The starting design was an 87-residue helical minibinder directed against a bacterial MoaD family protein.

Target sequence: MSIKVRIPHTLRRLTGEQEVIELNAATVADAVDAMHARYNGIRERIMDKTGHIRGSVLVFVNEEDIRFLQNESTPLKDGDEISIVPAYAGG

Starting design: MSEEEKKLEKLAEELKKIPDDELIREFKLAARSYRRRYRRNKNDPKKRKEVLDIAIEELGNILYAVKDSSAYEELKKLFEKFKEEMR

Predicted starting complex, target first:
């Protein structure tokens, strides 16, 4: 699945200042794996050691908070857009 | 200083690095997302309350973290409008 990821300002040093990146992924978790393979250290900013999204970010797929979908297992379709937004604890 | 206050101070430092227009754009995205989900669950009061609780927490925490930011007044207006729309 070819999808876009919108990178928040707080993470852009890790992606070479790219605001939007394109990658292939079947789920949100796969997208984070693909980002990490390309950009060292980015997984740890988005996920904790147990594979859950950190409370320090919000993750949206096509403007839907994945907490109301299938969280990290949310399936992606061609043309979907993931938005990573800085958030507060407890998300 | 509580652990919650320490976490909010740390987050406020990170949010101050974000340009105002991007911060406002991200706040609006989250507010649109939660408003849409809230309206979609008009026949499920329990889910509506869950969405509202999450929305107030996430949007409110952003607003509190940026209370010294030039974006604060705009975000405050957006947050109050959001709360009115959810009543």
């Amino acid at each position: 699945m070819s999808i876009k990821v919108r990178i928040p300002h707080t993470l852009r040093r890790l992606t070479g200042e790219q605001e939007v990146i394109e990658l292939n992924a079947a789920t949100v978790a796969d997208a984070v794996d693909a980002m990490h393979a390309r950009y060292n250290g980015i997984r740890e900013r988005i996920m904790d050691k147990t594979g859950h999204i950190r409370g320090s970010v919000l993750v949206f797929v096509n403007e839907e908070d994945i907490r109301f979908l299938q969280n990290e297992s949310t399936p992606l379709k061609d043309g979907d857009e993931i938005s990573i937004v800085p958030a507060y604890a407890g998300g | 200083m509580s652990e919650e206050e320490k976490k909010l101070e740390k987050l406020a430092e990170e949010l101050k690095k974000i340009p105002d227009d991007e911060l406002i754009r991200e706040f609006k995205l989250a507010a649109r997302s939660y408003r849409r989900r809230y309206r979609r669950n008009k026949n499920d009061p329990k889910k509506r309350k869950e969405v509202l609780d999450i929305a107030i927490e996430e949007l409110g925490n952003i607003l509190y973290a940026v209370k010294d930011s030039s974006a604060y007044e705009e975000l405050k207006k957006l947050f109050e409008k959001f709360k009115e729309e959810m009543r």

The binder's second helix lay across target Phe60 and Val85, with three arginines paired to target Glu63 and Glu64. The third helix covered target Arg67 and Phe68, the first and third both met target Tyr88, and the loop after the first rested on target His9. All structures and effects described here were predicted by modelling, and none was tested experimentally. Each mutant was compared with the parent, the best design up to that point.

L15K/I54Q replaced binder residues that lay against target Tyr88 and Phe68, respectively. The predicted grip on the target stayed about the same, and the parent was kept. Lys15 hydrogen-bonded to the backbone of target Pro86, while binder Lys7 reached Tyr88, perhaps offsetting the lost nonpolar contacts.

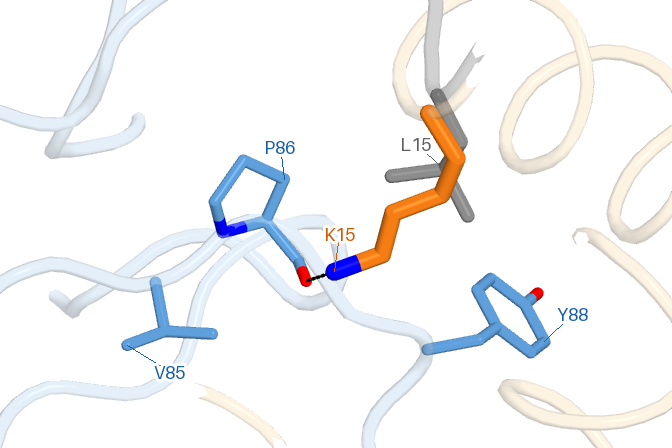
L15K near target Val85, Pro86 and Tyr88, with the old side chain gray, the new one orange and target residues blue. These views use one predicted model apiece and draw its polar contacts as dashes; the description keeps to bonds found in a majority of the models.

R32A/E57Q removed a salt bridge to target Glu63 and a glancing contact with target Gly90. Predicted binding was severely impaired, and no reliable bound arrangement emerged. The lost charge pair was a plausible cause, although the replacements were not separated.

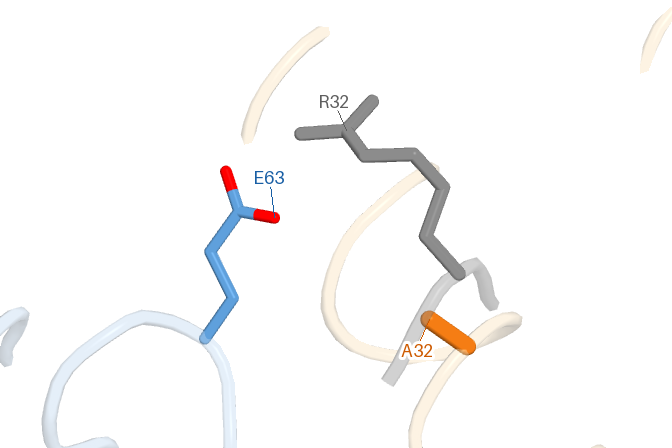
R32A beside target Glu63.

In K7F/R37F/V51I, binder Lys7 had lacked a steady contact, Arg37 had paired with target Glu64, and both Arg37 and Val51 had touched target Phe68. The complex was predicted to form less readily. Phe7 lay along target residues 88–90, and Phe37 and Ile51 still met Phe68. The added nonpolar contact apparently did not offset the losses, which included the hydrogen bond from binder Tyr34 to target Asp65.

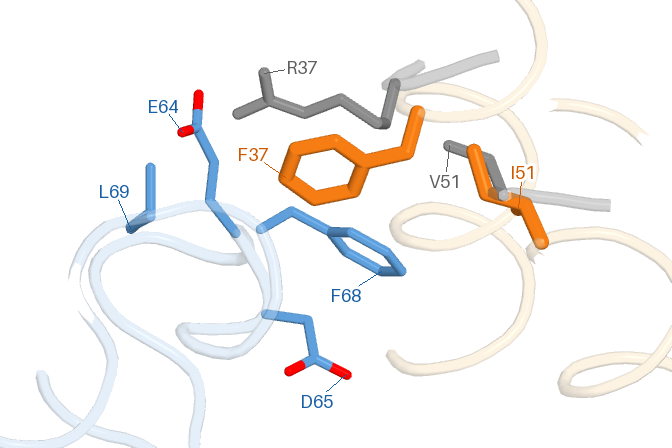
R37F and V51I near target Glu64, Asp65, Phe68 and Leu69.

E26H/R37E/V51L changed the glutamate resting on target Val85, along with the same arginine and valine beside target Phe68. This sequence bound more tightly in the model and became the parent. All three positions kept their packing partners, and binder Glu58 gained contacts with target Ala89 and Gly90. Glu37 now faced the like charge of target Glu64, so the salt bridge there was dispensable in this combination. Better packing by His26 or Leu51 may have compensated.

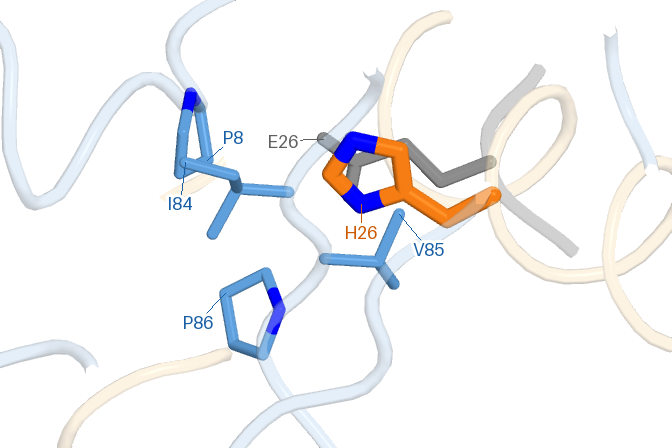
E26H near target Pro8, Ile84, Val85 and Pro86.

E4M/L51I replaced a glutamate that grazed target Tyr88 and the leucine on target Phe68. Predicted affinity fell. Met4 settled against Tyr88, but Ile51 had no steady contact. Both mutants carrying Ile51 had fared worse, suggesting that leucine's shape suited this position better than a chain branched near the backbone.

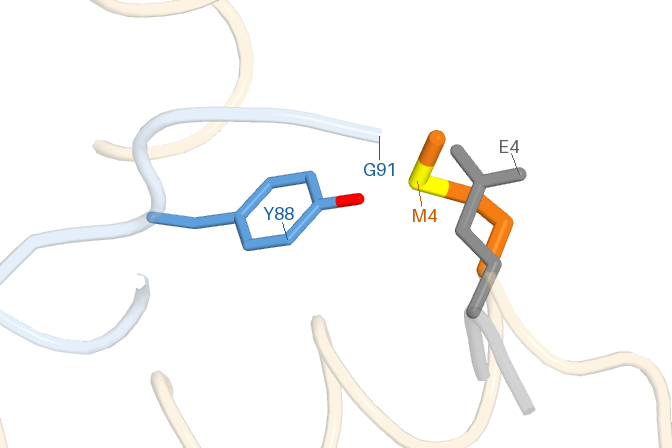
E4M near target Tyr88 and Gly91.

L15Y/E22M/R40L altered three binder residues: Leu15 touched target Pro86, Glu22 bonded to the target's His9 backbone and Arg12, and Arg40 paired with target Glu64. The modelled grip loosened greatly. Tyr15 added a hydrogen bond to the Pro86 backbone, but Met22 merely rested on His9 and Leu40 had no stable partner. Losing two salt bridges and the bond to His9 probably outweighed the gain.

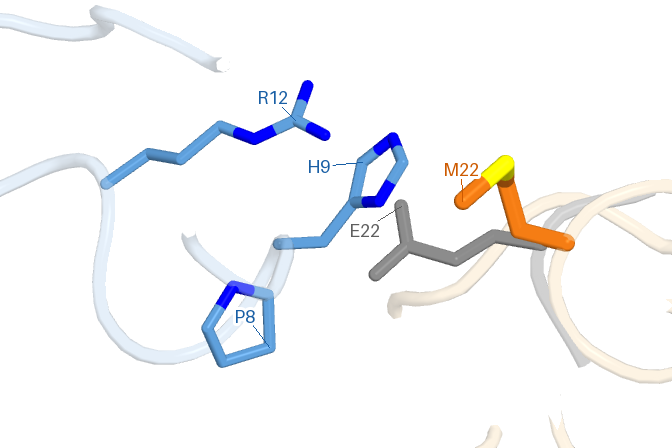
E22M near target Pro8, His9 and Arg12.

E4K/L29R changed the glutamate at the edge of target Tyr88 and a leucine lying on target Phe60 and Glu63. Computed binding was strongly impaired, even though Lys4 met Tyr88 and Arg29 bonded to target Glu63 and Ser83. The new bonds may not have repaid the cost of confining a charge beside the Phe60 ring.

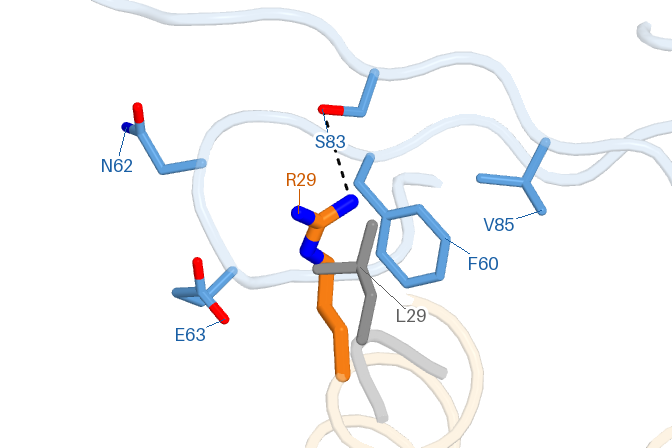
L29R near target Phe60, Asn62, Glu63, Ser83 and Val85.

E4D/L29N/I54E replaced the same two residues and binder Ile54, which only brushed target Arg67. The complex was expected to form far less readily, and the model could not place the binder with confidence. A short, polar asparagine would cover target Phe60 poorly, though the other replacements could have contributed.

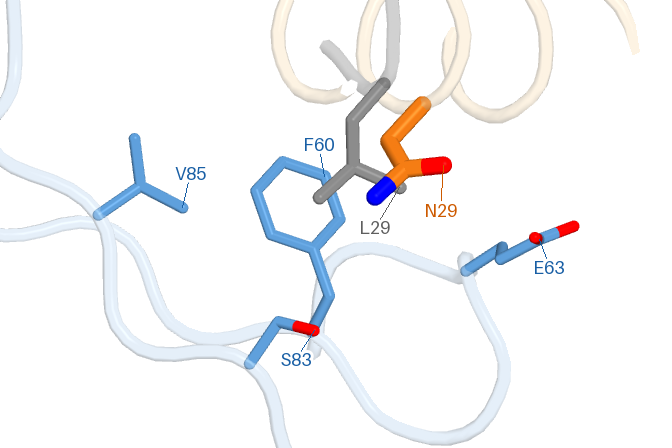
L29N near target Phe60, Glu63, Ser83 and Val85.

I18V/I54M changed a loop residue touching target Thr10 and Pro86, together with the isoleucine near target Arg67. The mutant was predicted to bind more tightly and became the parent. Val18 shifted onto target His9, binder His26 gained target Pro8, and binder Asn61 bonded to the backbone of target Tyr88. Met54 still made little contact, so the smaller loop residue may have let the binder seat better.

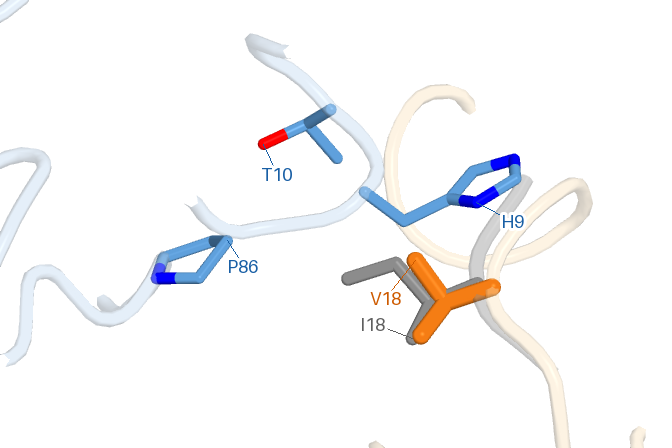
I18V near target His9, Thr10 and Pro86.

E22K/I62M replaced the glutamate bonded to target His9 and Arg12, and an isoleucine that skimmed target Ala87. This lowered predicted affinity. Lys22 paired with target Glu19 instead, and Met62 only grazed target Pro86. The new salt bridge seemed a poor substitute for the glutamate's two polar links.

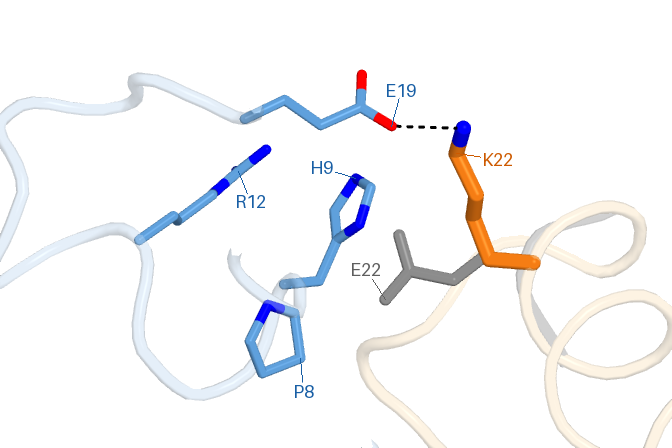
E22K near target Pro8, His9, Arg12 and Glu19.

In E14K/R36A, binder Glu14 had paired with target Arg45, while Arg36 had paired with target Glu64 and bonded to the Glu63 backbone. The predicted hold on the target weakened sharply. Neither new residue made more than slight contact. Charge complementarity was lost at two separate sites, and either could have accounted for the decline.

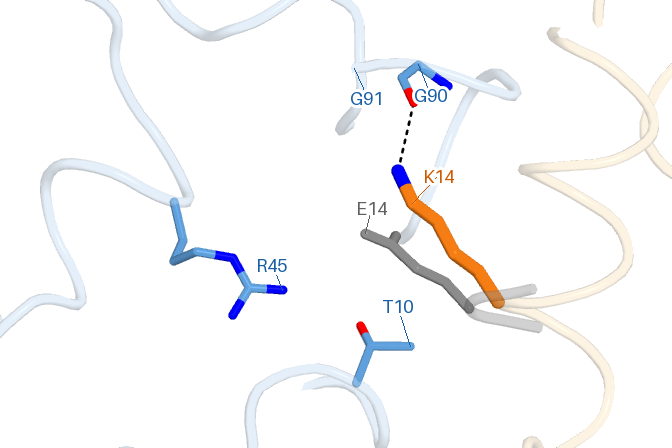
E14K near target Thr10, Arg45, Gly90 and Gly91.

P19L/S33K/R36Y changed the proline on target His9, the serine that touched target Phe60 and bonded to the Asp65 backbone, and binder Arg36 again. Modelled binding was badly impaired, with no dependable placement of the binder. Besides the loss of the arginine's bonds, a long lysine may have crowded the site that serine had fitted.

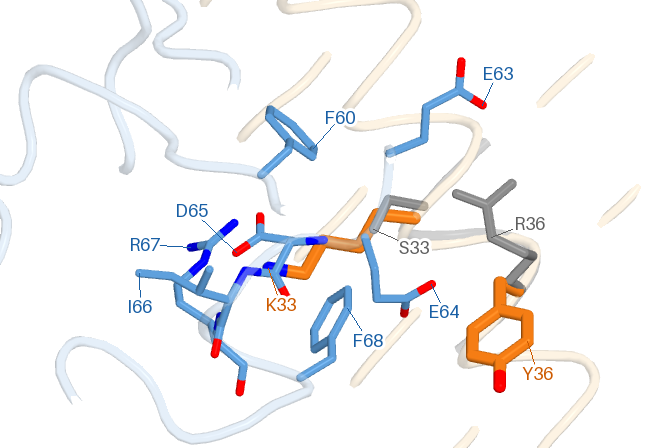
S33K and R36Y, superimposed on the parent's pose, near target Phe60 and residues 63–68.

L29Y/R36L replaced the leucine on target Phe60 and Glu63 and the arginine paired with target Glu64. The complex was predicted to form much less readily. Tyr29 extended to target Ser83, Leu36 lay against Glu64 without pairing with it, and the binder shifted position. The bulky ring, the missing charge or both probably displaced it.

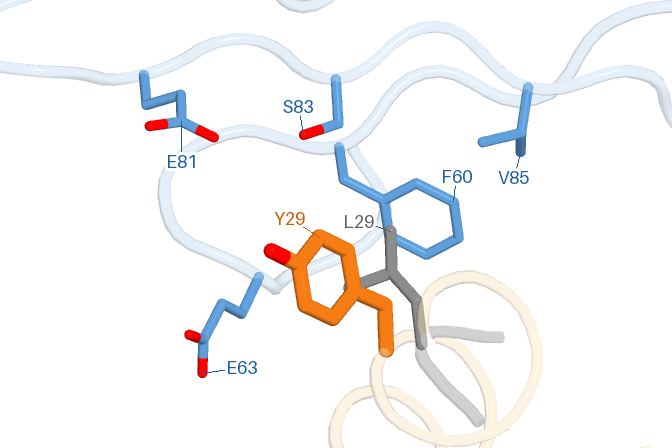
L29Y near target Phe60, Glu63, Glu81, Ser83 and Val85.

A30L/I62V changed two lightly engaged binder residues, one near target Leu58 and Phe60 and the other near target Ala87. This sequence bound about as tightly in the model, and the parent was retained. Leu30 packed against both neighbors, but Val62 lost contact and binder Asn61 gave up its bond to the target backbone, so gains and losses may have cancelled.

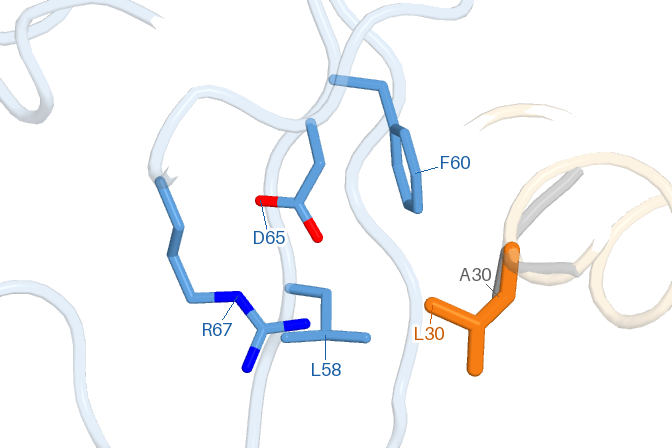
A30L near target Leu58, Phe60, Asp65 and Arg67.

P19H/R36N/E37Y altered the binder's contacts with target His9, the Glu63–Glu64 pair and Phe68, respectively. Computed affinity dropped steeply. Tyr37 remained on Phe68, but His19 and Asn36 scarcely reached the target. Every mutant lacking Arg36 had now fared far worse, which implicated its reach and charge, although it was never replaced alone.

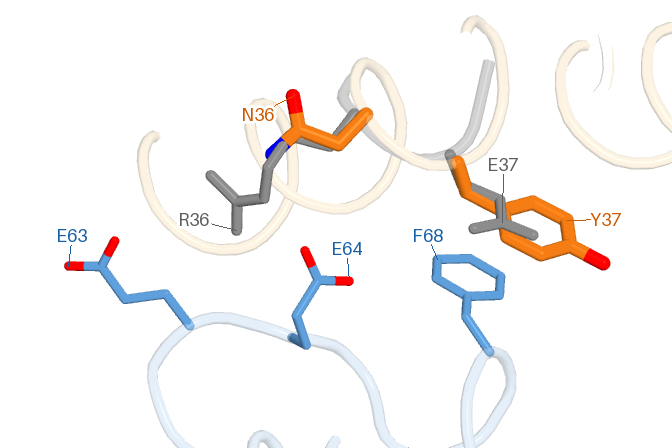
R36N and E37Y near target Glu63, Glu64 and Phe68.

L29I/Y34L changed the leucine on target Phe60 and Glu63, and a tyrosine that touched target Phe68 and hydrogen-bonded to target Arg67. The predicted grip tightened, and this mutant became the parent. Ile29 and Leu34 kept the same packing partners, while the tyrosine's hydrogen bond was lost. The contacts did not explain the gain, but unlike the earlier replacements at position 29, isoleucine preserved both size and nonpolar character.

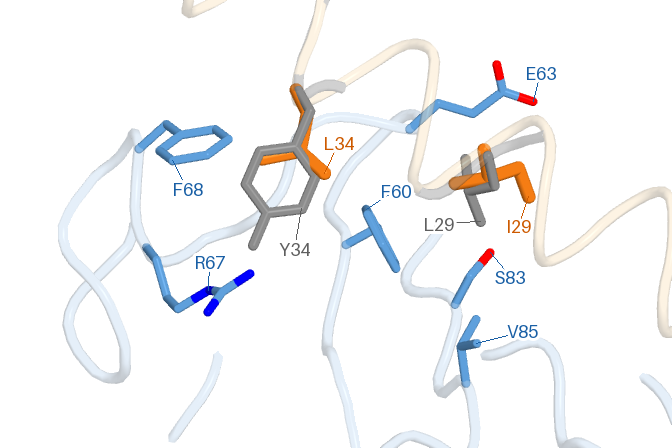
L29I and Y34L near target Phe60, Glu63, Arg67 and Phe68.

R40Y/E58G removed the binder's salt bridges from Arg40 to target Glu64 and from Glu58 to target Arg67. Predicted binding was greatly impaired. Tyr40 found no steady partner, and Gly58 only brushed target Tyr88 and Ala89. Beyond the lost charge pairs, glycine may have destabilized the third helix.

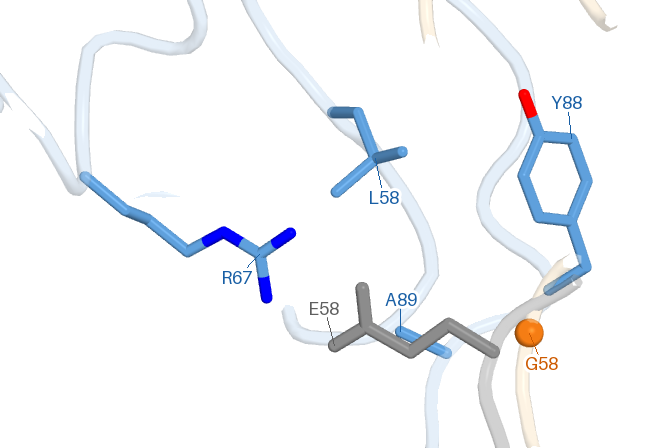
E58G near target Leu58, Arg67, Tyr88 and Ala89.

E14N/H26F replaced the glutamate paired with target Arg45 and the histidine on target Pro8 and Val85. The complex was expected to form less readily. Phe26 kept both contacts and added target Pro86, whereas Asn14 hardly touched the target. As with E14K, the broken salt bridge was a likely contributor.

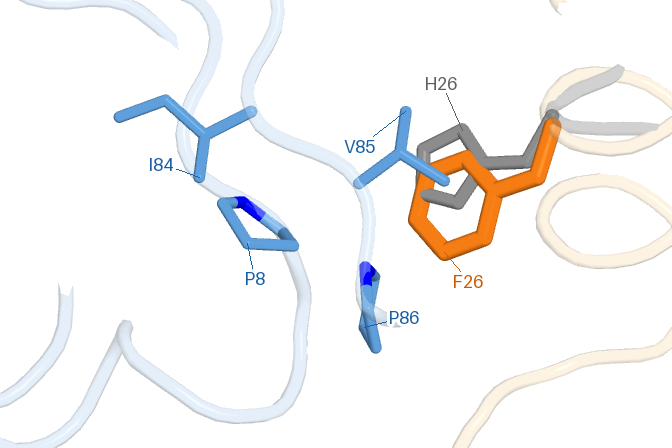
H26F near target Pro8, Ile84, Val85 and Pro86.

A30Q/N61K changed the alanine that barely reached target Leu58 and Phe60, and the asparagine on target Tyr88. The mutant bound more tightly in the model and was carried forward. Gln30 packed against Leu58 and Phe60, Lys61 stayed on Tyr88, and binder Ile62 gained target Ala87. Leu30 had filled the same space without a net gain, so the benefit could have come from glutamine's particular shape and polarity, from Lys61, or from both.

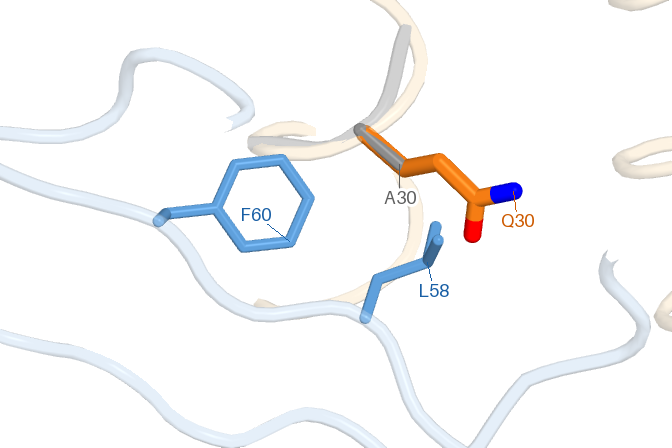
A30Q beside target Leu58 and Phe60.

This mutant was the best design overall, with a confidently modelled interface and far better predicted binding than the start. It carried I18V/E26H/L29I/A30Q/Y34L/R37E/V51L/I54M/N61K.

Final design: MSEEEKKLEKLAEELKKVPDDELIRHFKIQARSLRREYRRNKNDPKKRKELLDMAIEELGKILYAVKDSSAYEELKKLFEKFKEEMR

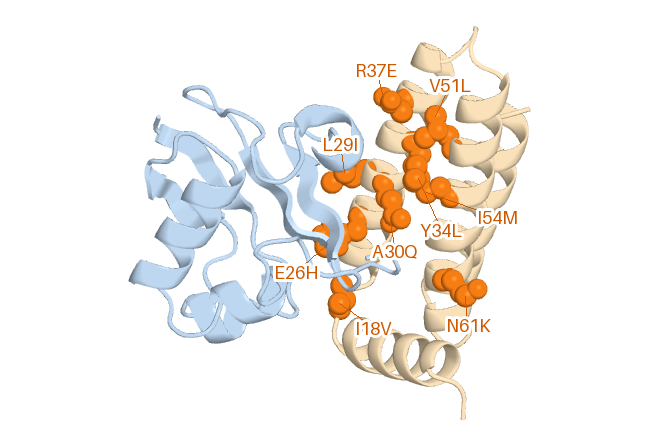
The whole final complex, with the target pale blue, the binder pale orange and side chains that differ from the start shown as orange spheres.

Because replacements were always made in groups, the preferences at individual positions remained inferences. The predictions favored a nonpolar center surrounded by complementary charges. Target Phe60 was best covered by a medium-sized aliphatic residue at binder position 29, flanked by Gln30 and a small Ser33. Target Phe68 suited leucines at binder positions 34 and 51, joined by Met54. Binder His26 and the loop at positions 18–19 covered target Val85, Pro8 and His9, while binder Leu11, Leu15 and Lys61 lay along target residues 86–88.

Around these contacts, the predictions favored binder arginines at positions 36 and 40 facing target Glu64, and binder glutamates at 14, 22 and 58 facing target Arg45, Arg12 and Arg67. They disfavored mutants that removed these charges or binder Arg32, placed a polar, charged or aromatic residue at position 29, or put isoleucine at 51 or lysine at 33. Extra nonpolar contact did not rescue any mutant that had lost one of these favored charge pairs.